# Designing an antibody Fv against a thioesterase domain-containing protein

Target, a thioesterase domain-containing protein from Actinomycetota: MTTNSEEMRSLIDTGALTGGLGATMGIEVTEASAERVVARMPVEGNRQPYGLLHGGASCVLAESLGSIGSMIHADQFGRIAMGIEINATHHRSATQGHVTGVATPVHLGRTLATWDITITDDEDRKVCTSRLTCVLREAPKEA

Starting Fv, numbered sequentially along each chain: VH: QVQLVQSGAEVKKPGASVKVSCKAFGYSFLMFSIHWVRQAPGQGLEWVGWIIPALADTNYAQKFQGRVTMTRDTSISTAYMELSRLRSDDTAVYYCAREIISLGISDIWGQGTMVTVSS VL: DIQMTQSPSSVSASVGDRVTIACRASESINNKLNWYQQRPGKAPQLLIYAASKLFSGVPSRFSGSGSGTDFTLTINSLQPEDFATYYCQQSNSYPTTFGGGTKLEIK

A model of the two together, with the target as the first chain:
Amino acid sequence: MTTNSEEMRSLIDTGALTGGLGATMGIEVTEASAERVVARMPVEGNRQPYGLLHGGASCVLAESLGSIGSMIHADQFGRIAMGIEINATHHRSATQGHVTGVATPVHLGRTLATWDITITDDEDRKVCTSRLTCVLREAPKEA
Amino acid sequence: QVQLVQSGAEVKKPGASVKVSCKAFGYSFLMFSIHWVRQAPGQGLEWVGWIIPALADTNYAQKFQGRVTMTRDTSISTAYMELSRLRSDDTAVYYCAREIISLGISDIWGQGTMVTVSS
Amino acid sequence: DIQMTQSPSSVSASVGDRVTIACRASESINNKLNWYQQRPGKAPQLLIYAASKLFSGVPSRFSGSGSGTDFTLTINSLQPEDFATYYCQQSNSYPTTFGGGTKLEIK
């Protein structure tokens, strides 16, 4: 069954799309569809030892965004999505406030979904660019 | 419009089994775990276990291990809980509930299924 | 297993009153404490999660506080629809466990 727009808004508002790790890191999804996924993440609580936003935290944000988009896409034809590859390039430090990630599709097939993720700081400067590839598989028939 | 609808009340004798169904409407069945929680008459809430519909993975409370089986049919968006070797202290209302974040935080509950076990 | 103890087991109050319900965990659960309302003959409904976060659509007269082992649900200016049983739930570890409930009755 496909989630309607009212239920999707409710899931966004309650934080249900982020799971436990996203909640721990303060990730807040603001938009979610098979065409675009957007979230914010605070720098505070996600700092590396020098006090900058941890590059791995940016990878978690990117993984989350592409995975949510892939799940929404795959659900339309009864498949599940699992991430199989992520890459990231870190262009700029973030030291305060939030970063914003935007995922847009590169390819939405029946067996693979690939997303581009751009993460920017509060001044719209690129902090990280990433690509996520998910495999789409049939759910197991029985337990 | 988002809801979980459960099968009707059941009366069973000790030693029998019961299978309760829970059909999801208005949301993606594959994206959320389903928990089963029971409530004996006049008592509080007791967690029975969960199933992840996407993977068919399950986790049962130790008290029910060996007597409970949770399954689902993704083609009809339905989860099931089967409890075997019933005894009188299994008399309860059985709820299914959708997990929204993690660890059993549940926003949508079924209406409940009364299971009565009596000689 | 983490045991959850609610107090009081029942409380009588009038419309307009402020009521406080306590929940104690047998070990630290950080902020992994949720509150549910259950009206007679109905399924539980989520009120608060993560100790203090108000679930969507829940009136602002409900609030939660606490961390670690001691938690409180507060209802300001009681309304007729608030007379129900309230349960806390720890969501720190499996098995997830519930308090024994607090029945809120009209005085």
């Amino acid at each position: 069954m496909t989630t309607n727009s009212e239920e999707m808004r409710s899931l966004i508002d309650t934080g249900a799309l982020t799971g436990g790790l996203g909640a721990t890191m303060g990730i807040e999804v603001t938009e979610a569809s098979a065409e675009r996924v957007v979230a914010r993440m605070p720098v505070e609580g996600n700092r590396q030892p020098y006090g900058l936003l941890h590059g791995g935290a940016s990878c978690v944000l990117a993984e989350s965004l592409g995975s949510i988009g892939s799940m929404i896409h795959a659900d339309q034809f009864g498949r599940i999505a699992m991430g199989i590859e992520i890459n990231a390039t870190h262009h700029r430090s973030a030291t305060q406030g939030h970063v914003t990630g935007v995922a847009t599709p590169v390819h939405l097939g029946r067996t693979l979904a690939t997303w581009d993720i751009t993460i920017t700081d509060d001044e719209d400067r690129k902090v990280c660019t990433s690509r996520l590839t998910c495999v789409l598989r049939e759910a197991p028939k029985e337990a | 419009q988002v809801q979980l609808v459960q099968s009707g009340a059941e009366v069973k004798k000790p030693g029998a089994s019961v299978k309760v169904s829970c059909k999801a409407f208005g949301y993606s069945f594959l994206m959320f775990s389903i928990h089963w929680v029971r409530q004996a008459p006049g008592q509080g809430l007791e967690w029975v276990g969960w199933i992840i519909p996407a993977l068919a993975d399950t986790n049962y409370a130790q008290k029910f291990q060996g007597r409970v089986t949770m399954t689902r049919d993704t083609s009809i968006s339905t989860a099931y809980m089967e409890l075997s070797r019933l005894r009188s202290d299994d008399t309860a209302v059985y709820y299914c509930a959708r997990e929204i974040i993690s660890l059993g935080i549940s926003d949508i509950w079924g209406q409940g299924t009364m299971v009565t076990v009596s000689s | 297993d983490i045991q959850m103890t609610q107090s009081p087991s029942s409380v009588s109050a009038s419309v307009g009153d402020r009521v406080t319900i306590a929940c104690r965990a047998s070990e630290s659960i950080n902020n992994k404490l949720n509150w549910y309302q259950q009206r007679p003959g109905k399924a539980p409904q989520l009120l608060i999660y993560a100790a203090s976060k108000l679930f969507s659509g829940v009136p602002s007269r409900f609030s939660g506080s606490g961390s670690g082992t001691d938690f409180t649900l507060t209802i300001n200016s009681l309304q007729p629809e608030d007379f129900a049983t309230y349960y806390c739930q720890q969501s720190n570890s499996y098995p997830t466990t519930f308090g024994g409930g607090t029945k809120l009755e009209i005085k």

All structures and effects on binding here are computed predictions, not measurements.

## VH Gly26→Thr + VH Ile101→Ser

Q: In the starting design, the first reference, VH Gly26 grazes the target's N-terminus and VH Ile101 its Thr14–Gly20 stretch. What does replacing them do?

A: The mutant scores about level with the reference, which stays. Neither new residue holds a contact, suggesting both positions are peripheral.

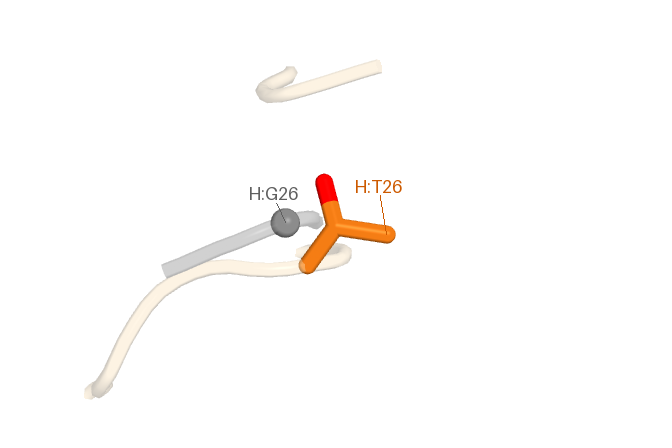
VH Gly26→Thr, old side chain gray and new orange, with no target residue (blue in close-ups) near enough to draw. Each close-up shows one of several predicted models, with close polar atoms joined by dashes; the description keeps to bonds found in a majority of the models.

## VH Ser28→Met + VH Phe32→Met

Q: VH Ser28 hydrogen-bonds to target Thr3 and Asp75, and VH Phe32 rests on target Leu11. How do two methionines compare?

A: They are predicted to strengthen binding, making this the reference. VH Met28 lies against target Met8, Ile72 and Asp75, while VH Met32 retains Leu11. Added nonpolar contact may outweigh the lost hydrogen bonds.

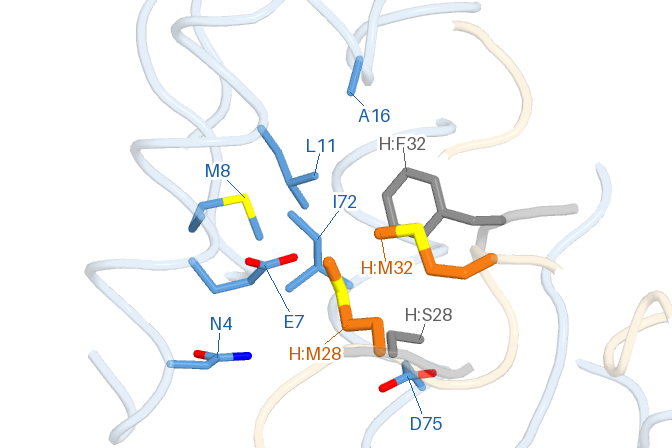
VH Ser28→Met + VH Phe32→Met beside target Met8, Leu11, Ile72 and Asp75.

## VH Met31→Phe + VH Met32→Tyr + VH Ile100→Tyr

Q: These residues touch target Met71, Leu11 and Ala16, respectively. What happens when all become aromatic?

A: The mutant scores far below the reference. VH Phe31 adds target Leu17, VH Tyr32 adds Ala16, and VH Tyr100 bonds to the Thr14 backbone. However, the pose shifts and packing against target Glu7 is lost, so the rings may not fit together in this background.

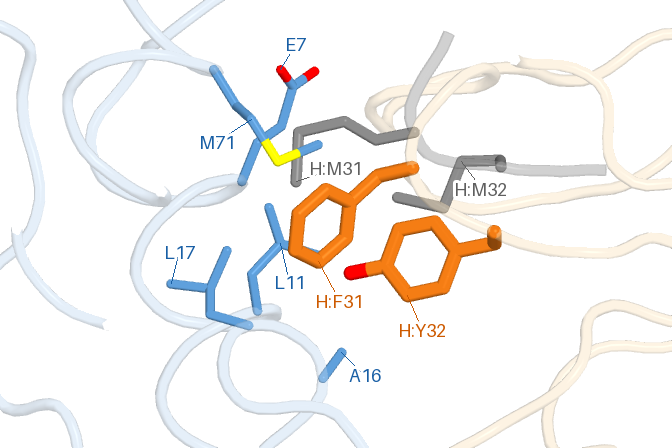
VH Met31→Phe + VH Met32→Tyr beside target Leu11, Ala16, Leu17 and Met71.

## VH Met28→Ser + VH Glu99→Thr + VH Ile100→Tyr

Q: VH Met28 touches target Met8, Ile72 and Asp75, VH Ile100 touches Ala16, and VH Glu99 has no steady partner. How does this combination fare?

A: It comes out ahead in the prediction and becomes the reference. VH Ser28 again bonds to target Asp75, while VH Thr99 stays unengaged. VH Tyr100 bonds to target Ser10 and covers Leu11 and Ala16, plausibly suiting a nonpolar patch with a polar rim, though its contribution is not isolated.

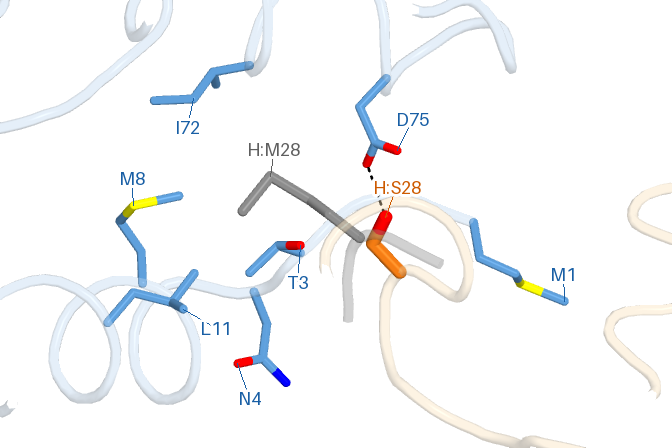
VH Met28→Ser beside target Met8, Ile72 and Asp75.

## VH Ser28→Thr + VL Phe55→His

Q: VH Ser28 bonds to target Asp75, and VL Phe55 brushes Ser10 and Thr14. Do these changes matter?

A: They are predicted to weaken binding greatly. VH Thr28 touches target Asp75 without the hydrogen bond, and VL His55 holds no contact. Threonine's extra methyl may misalign its hydroxyl.

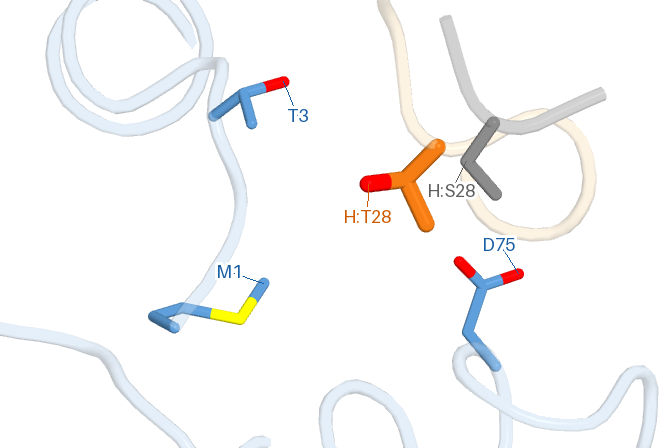
VH Ser28→Thr beside target Thr3 and Asp75.

## VH Thr99→Met + VL Pro95→Thr

Q: Neither original residue steadily touches the target. What follows from replacing them?

A: The mutant scores below the reference. The new residues also lack steady contacts, leaving no clear explanation.

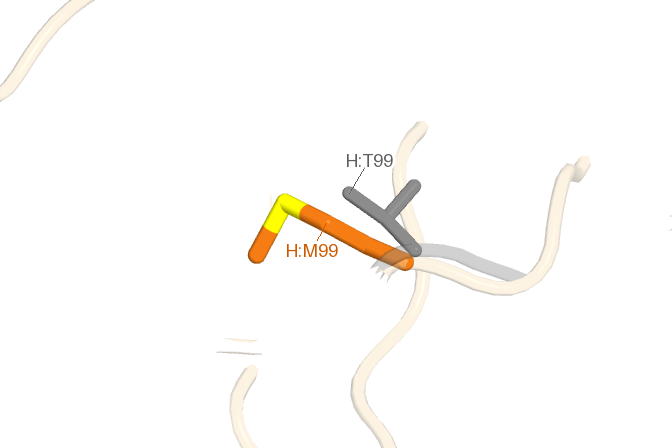
VH Thr99→Met, with no target residue near enough to draw.

## VH Ser28→Thr + VH Leu103→Ala

Q: VH Ser28 bonds to target Asp75, and VH Leu103 covers Thr14 and Ala16. What is the effect?

A: The prediction puts this mutant far behind. VH Thr28 merely touches target Asp75, VH Ala103 loses contact, and VH Ser102 loses its bond to the target Ala16 backbone. Alanine is probably too short.

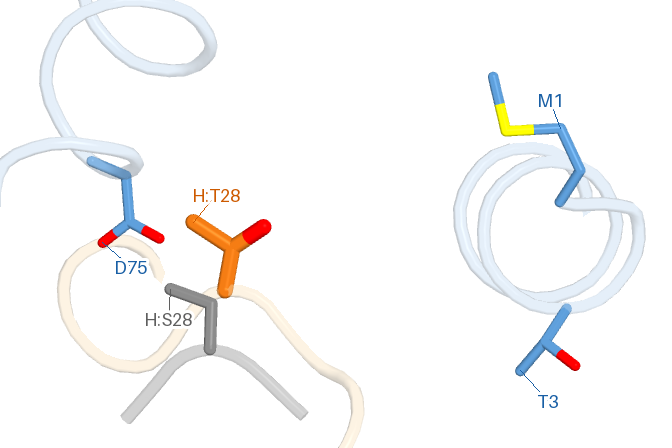
VH Ser28→Thr beside target Met1, Thr3 and Asp75.

## VH Met31→Phe + VL Asn31→Lys

Q: VH Met31 meets target Met71 and Asp75, while VL Asn31 has no steady partner. How does the pair score?

A: It scores below the reference, although VH Phe31 keeps both contacts and adds target Thr3 and Ile72. The contacts do not explain the drop.

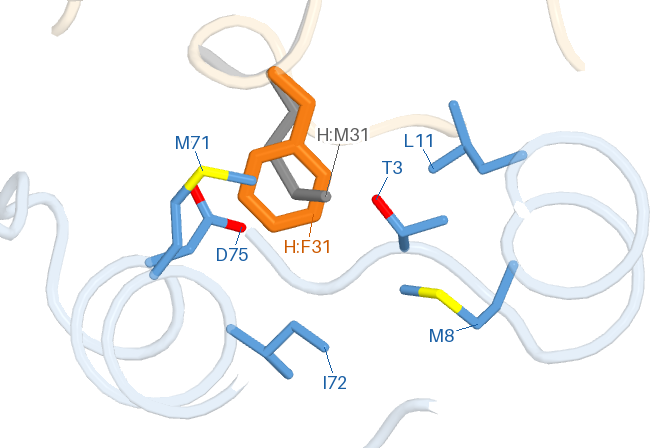
VH Met31→Phe beside target Thr3, Met71, Ile72 and Asp75.

## VH Ala56→Gly + VL Asn30→Ser + VL Ser93→Ile

Q: Of these, only VH Ala56 engages the target, at Glu142 and Ala143. What happens?

A: The changes are predicted to weaken binding. VH Gly56 only grazes target Ala143, and both VL positions remain unengaged. The missing methyl may matter.

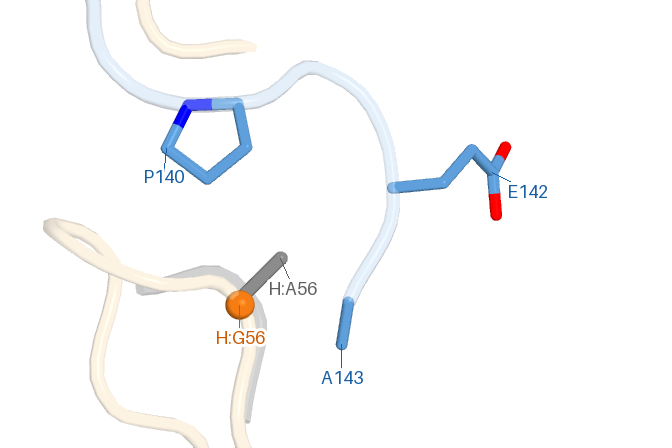
VH Ala56→Gly beside target Glu142 and Ala143.

## VH Ala56→Trp + VH Leu103→Tyr

Q: VH Ala56 meets target Glu142 and Ala143, and VH Leu103 meets Thr14 and Ala16. How do rings compare?

A: They come out far behind in the prediction. VH Trp56 touches target Lys141 and Glu142, while VH Tyr103 moves to Ala23. Hydrogen bonds to target Ser10, Ala16 and Lys141 disappear, though one forms to Thr14, suggesting that bulk disturbs neighboring residues.

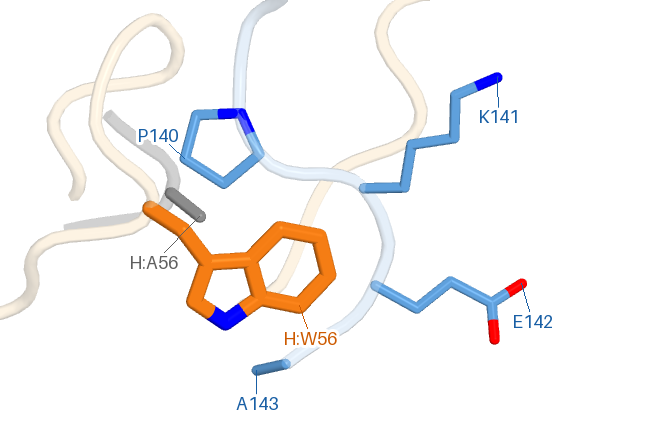
VH Ala56→Trp beside target Lys141 and Glu142.

## VH Ala54→Trp + VH Ser102→Met

Q: VH Ala54 skims target Ile80, Ala139 and Pro140; VH Ser102 bonds to the target Ala16 backbone and touches Gly19. What does enlarging them do?

A: It is predicted to weaken binding sharply. VH Trp54 reaches target Ile80, and VH Met102 touches Gly19 and Gly20. Losing serine's hydrogen bond may cost more than this packing returns.

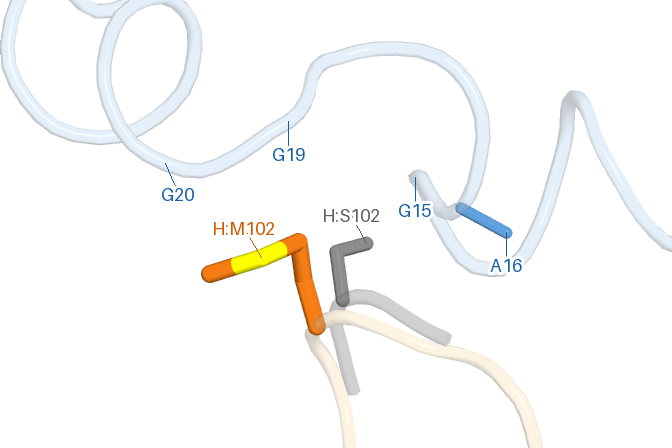
VH Ser102→Met beside target Ala16, Gly19 and Gly20.

## VH Ser28→Thr + VH Leu55→Ile

Q: VH Ser28 bonds to target Asp75, and VH Leu55 brushes Ile80, Met82 and Pro140. How do similar side chains fare?

A: They score far below the reference. VH Thr28 touches target Asp75 without bonding, and VH Ile55 grazes only Pro140. Every VH Thr28 mutant loses that bond, implicating it, although each carries another change.

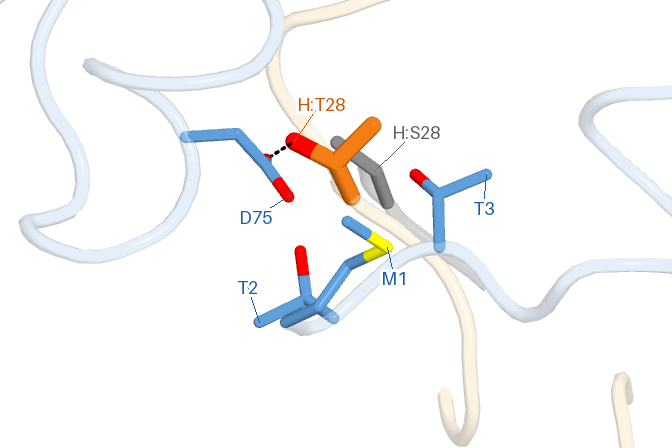
VH Ser28→Thr beside target Thr2, Thr3 and Asp75.

## VH Gly26→Leu + VH Ala56→Leu

Q: VH Gly26 skims target Asn4, and VH Ala56 meets Glu142 and Ala143. What do two leucines do?

A: The mutant falls far behind in the prediction. VH Leu26 grazes target Glu7, and VH Leu56 keeps only Glu142. As with VH Trp56, VH Arg72 loses its bond to target Lys141, hinting at crowding.

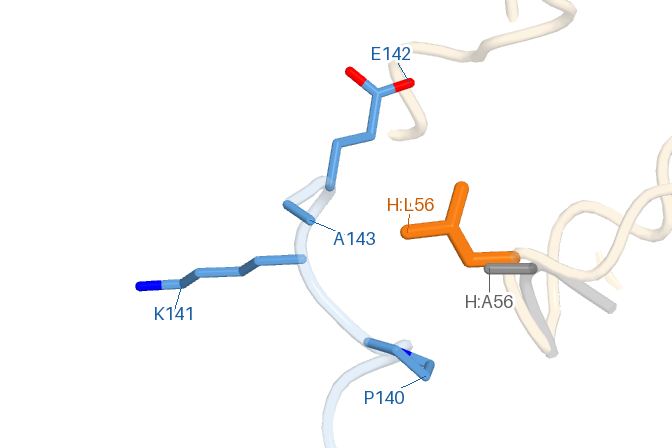
VH Ala56→Leu beside target Lys141, Glu142 and Ala143.

## VH Met31→Asn + VH Leu103→His

Q: VH Met31 rests on target Met71 and Asp75, and VH Leu103 on Thr14 and Ala16. How do polar replacements compare?

A: They are predicted to weaken binding greatly. VH Asn31 keeps only target Met71, and VH His103 scarcely reaches Thr14. Both sites probably prefer nonpolar partners.

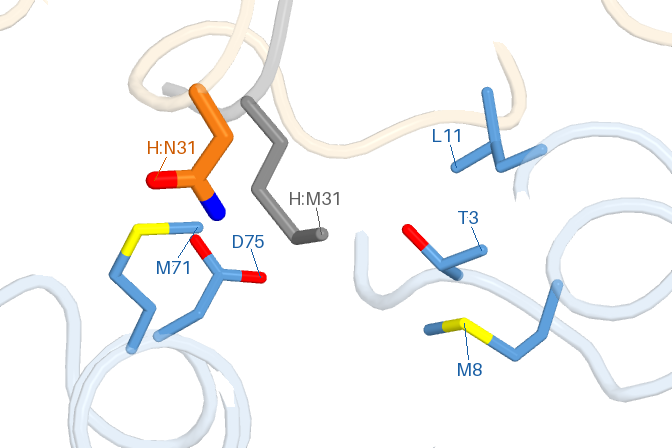
VH Met31→Asn beside target Met71 and Asp75.

## VH Ser28→Arg + VH Leu55→Tyr + VH Ser102→Tyr

Q: The serines bond to target Asp75 and Ala16, while VH Leu55 brushes Ile80, Met82 and Pro140. What do larger residues bring?

A: This mutant scores below the reference. VH Arg28 touches target Asp75 without a salt bridge, VH Tyr55 meets Ile80, and VH Tyr102 covers Gly19, Gly20 and Ala23. That packing apparently cannot replace the hydrogen bonds.

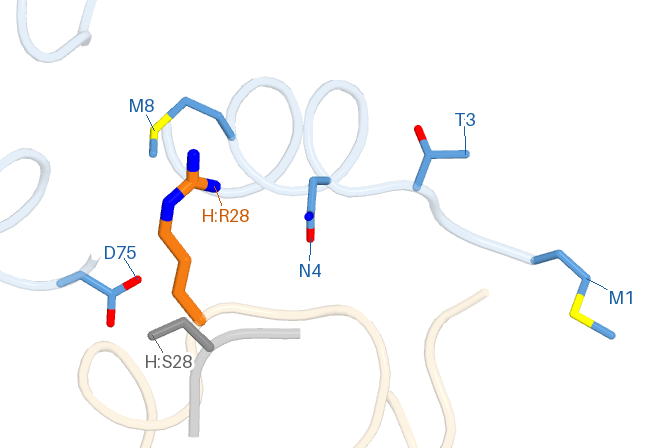
VH Ser28→Arg beside target Met8 and Asp75.

## VH Met31→Phe + VH Met32→Tyr

Q: VH Met31 meets target Met71 and Asp75, while VH Met32 grazes Leu11. How do aromatics fare here?

A: They score above the reference, and the mutant replaces it. VH Phe31 keeps both contacts. VH Tyr32 lies against target Leu11 and bonds to Glu7, which also gains a bond from the VH Ser28 backbone but loses its salt bridge with VH Arg98. Tyrosine plausibly suits these adjacent nonpolar and acidic residues.

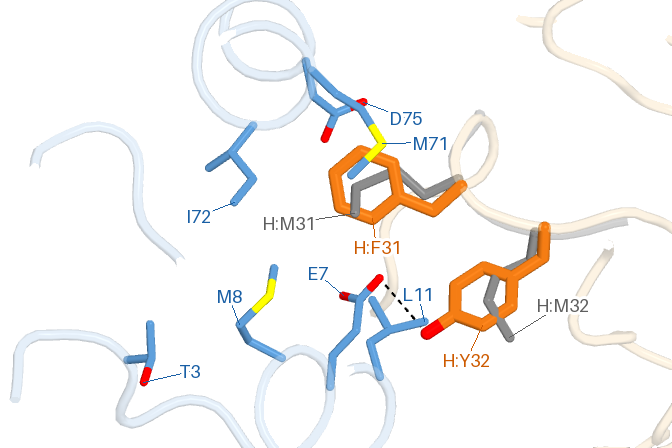
VH Met31→Phe + VH Met32→Tyr beside target Glu7, Leu11, Met71 and Asp75.

## VH Leu55→Glu + VH Tyr100→Asn + VH Leu103→Ser

Q: VH Leu55 brushes target Ile80, Met82 and Pro140. VH Tyr100 bonds to target Ser10, covers Leu11, and shares Thr14 and Ala16 with VH Leu103. What do these changes do?

A: The mutant comes out far behind in the prediction. It cannot be placed reliably on the target, so its contacts are unknown. Lost hydrophobic surface is a plausible cause.

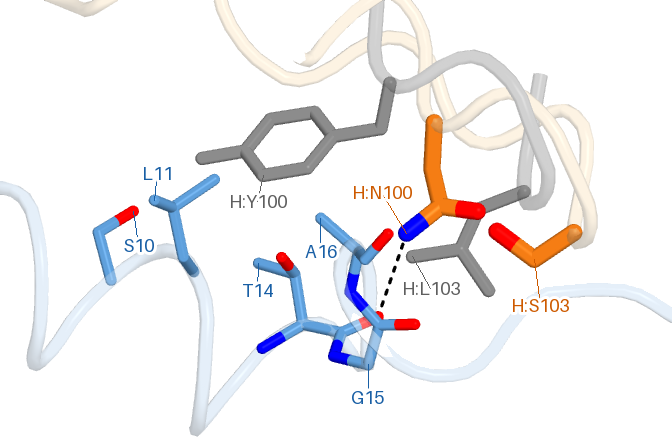
VH Tyr100→Asn + VH Leu103→Ser with target Ser10, Leu11, Thr14 and Ala16.

## What this target wants from a binder

The best design carries VH Met31→Phe + VH Phe32→Tyr + VH Glu99→Thr + VH Ile100→Tyr: VH: QVQLVQSGAEVKKPGASVKVSCKAFGYSFLFYSIHWVRQAPGQGLEWVGWIIPALADTNYAQKFQGRVTMTRDTSISTAYMELSRLRSDDTAVYYCARTYISLGISDIWGQGTMVTVSS VL: DIQMTQSPSSVSASVGDRVTIACRASESINNKLNWYQQRPGKAPQLLIYAASKLFSGVPSRFSGSGSGTDFTLTINSLQPEDFATYYCQQSNSYPTTFGGGTKLEIK

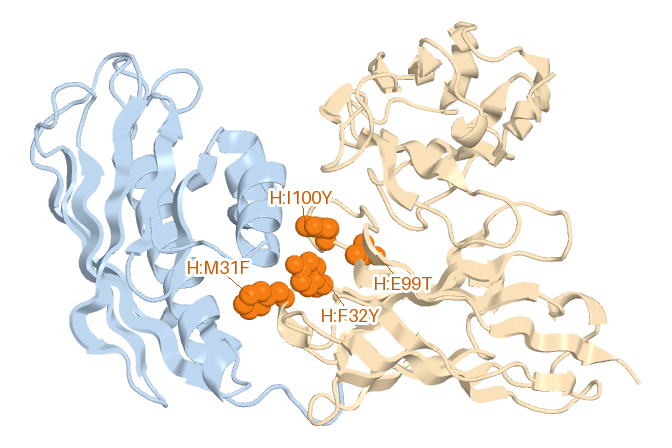
The final complex, target pale blue and binder pale orange, with side chains that differ from the start as orange spheres.

This design scores far above the start, with a confidently predicted interface. The same three aromatics score poorly alongside VH Met28 and VH Glu99, so their value appears to depend on context.

In CDR-H1, the predictions favor VH Ser28 bonding to target Asp75, nonpolar VH Phe31 against Met71, and VH Tyr32 spanning Glu7 and Leu11. In CDR-H3, they favor VH Tyr100 and VH Leu103 over the target's Leu11, Thr14 and Ala16 patch, with small, polar VH Ser102 bonding to its backbone. VH Ala56 appears suitably sized for the target's C-terminal tail.

The predictions disfavor threonine at VH 28, glycine or bulk at VH 56, large residues at VH 102, and short, polar or aromatic replacements at VH 103. Because every mutant combines changes, these single-position preferences remain inferences.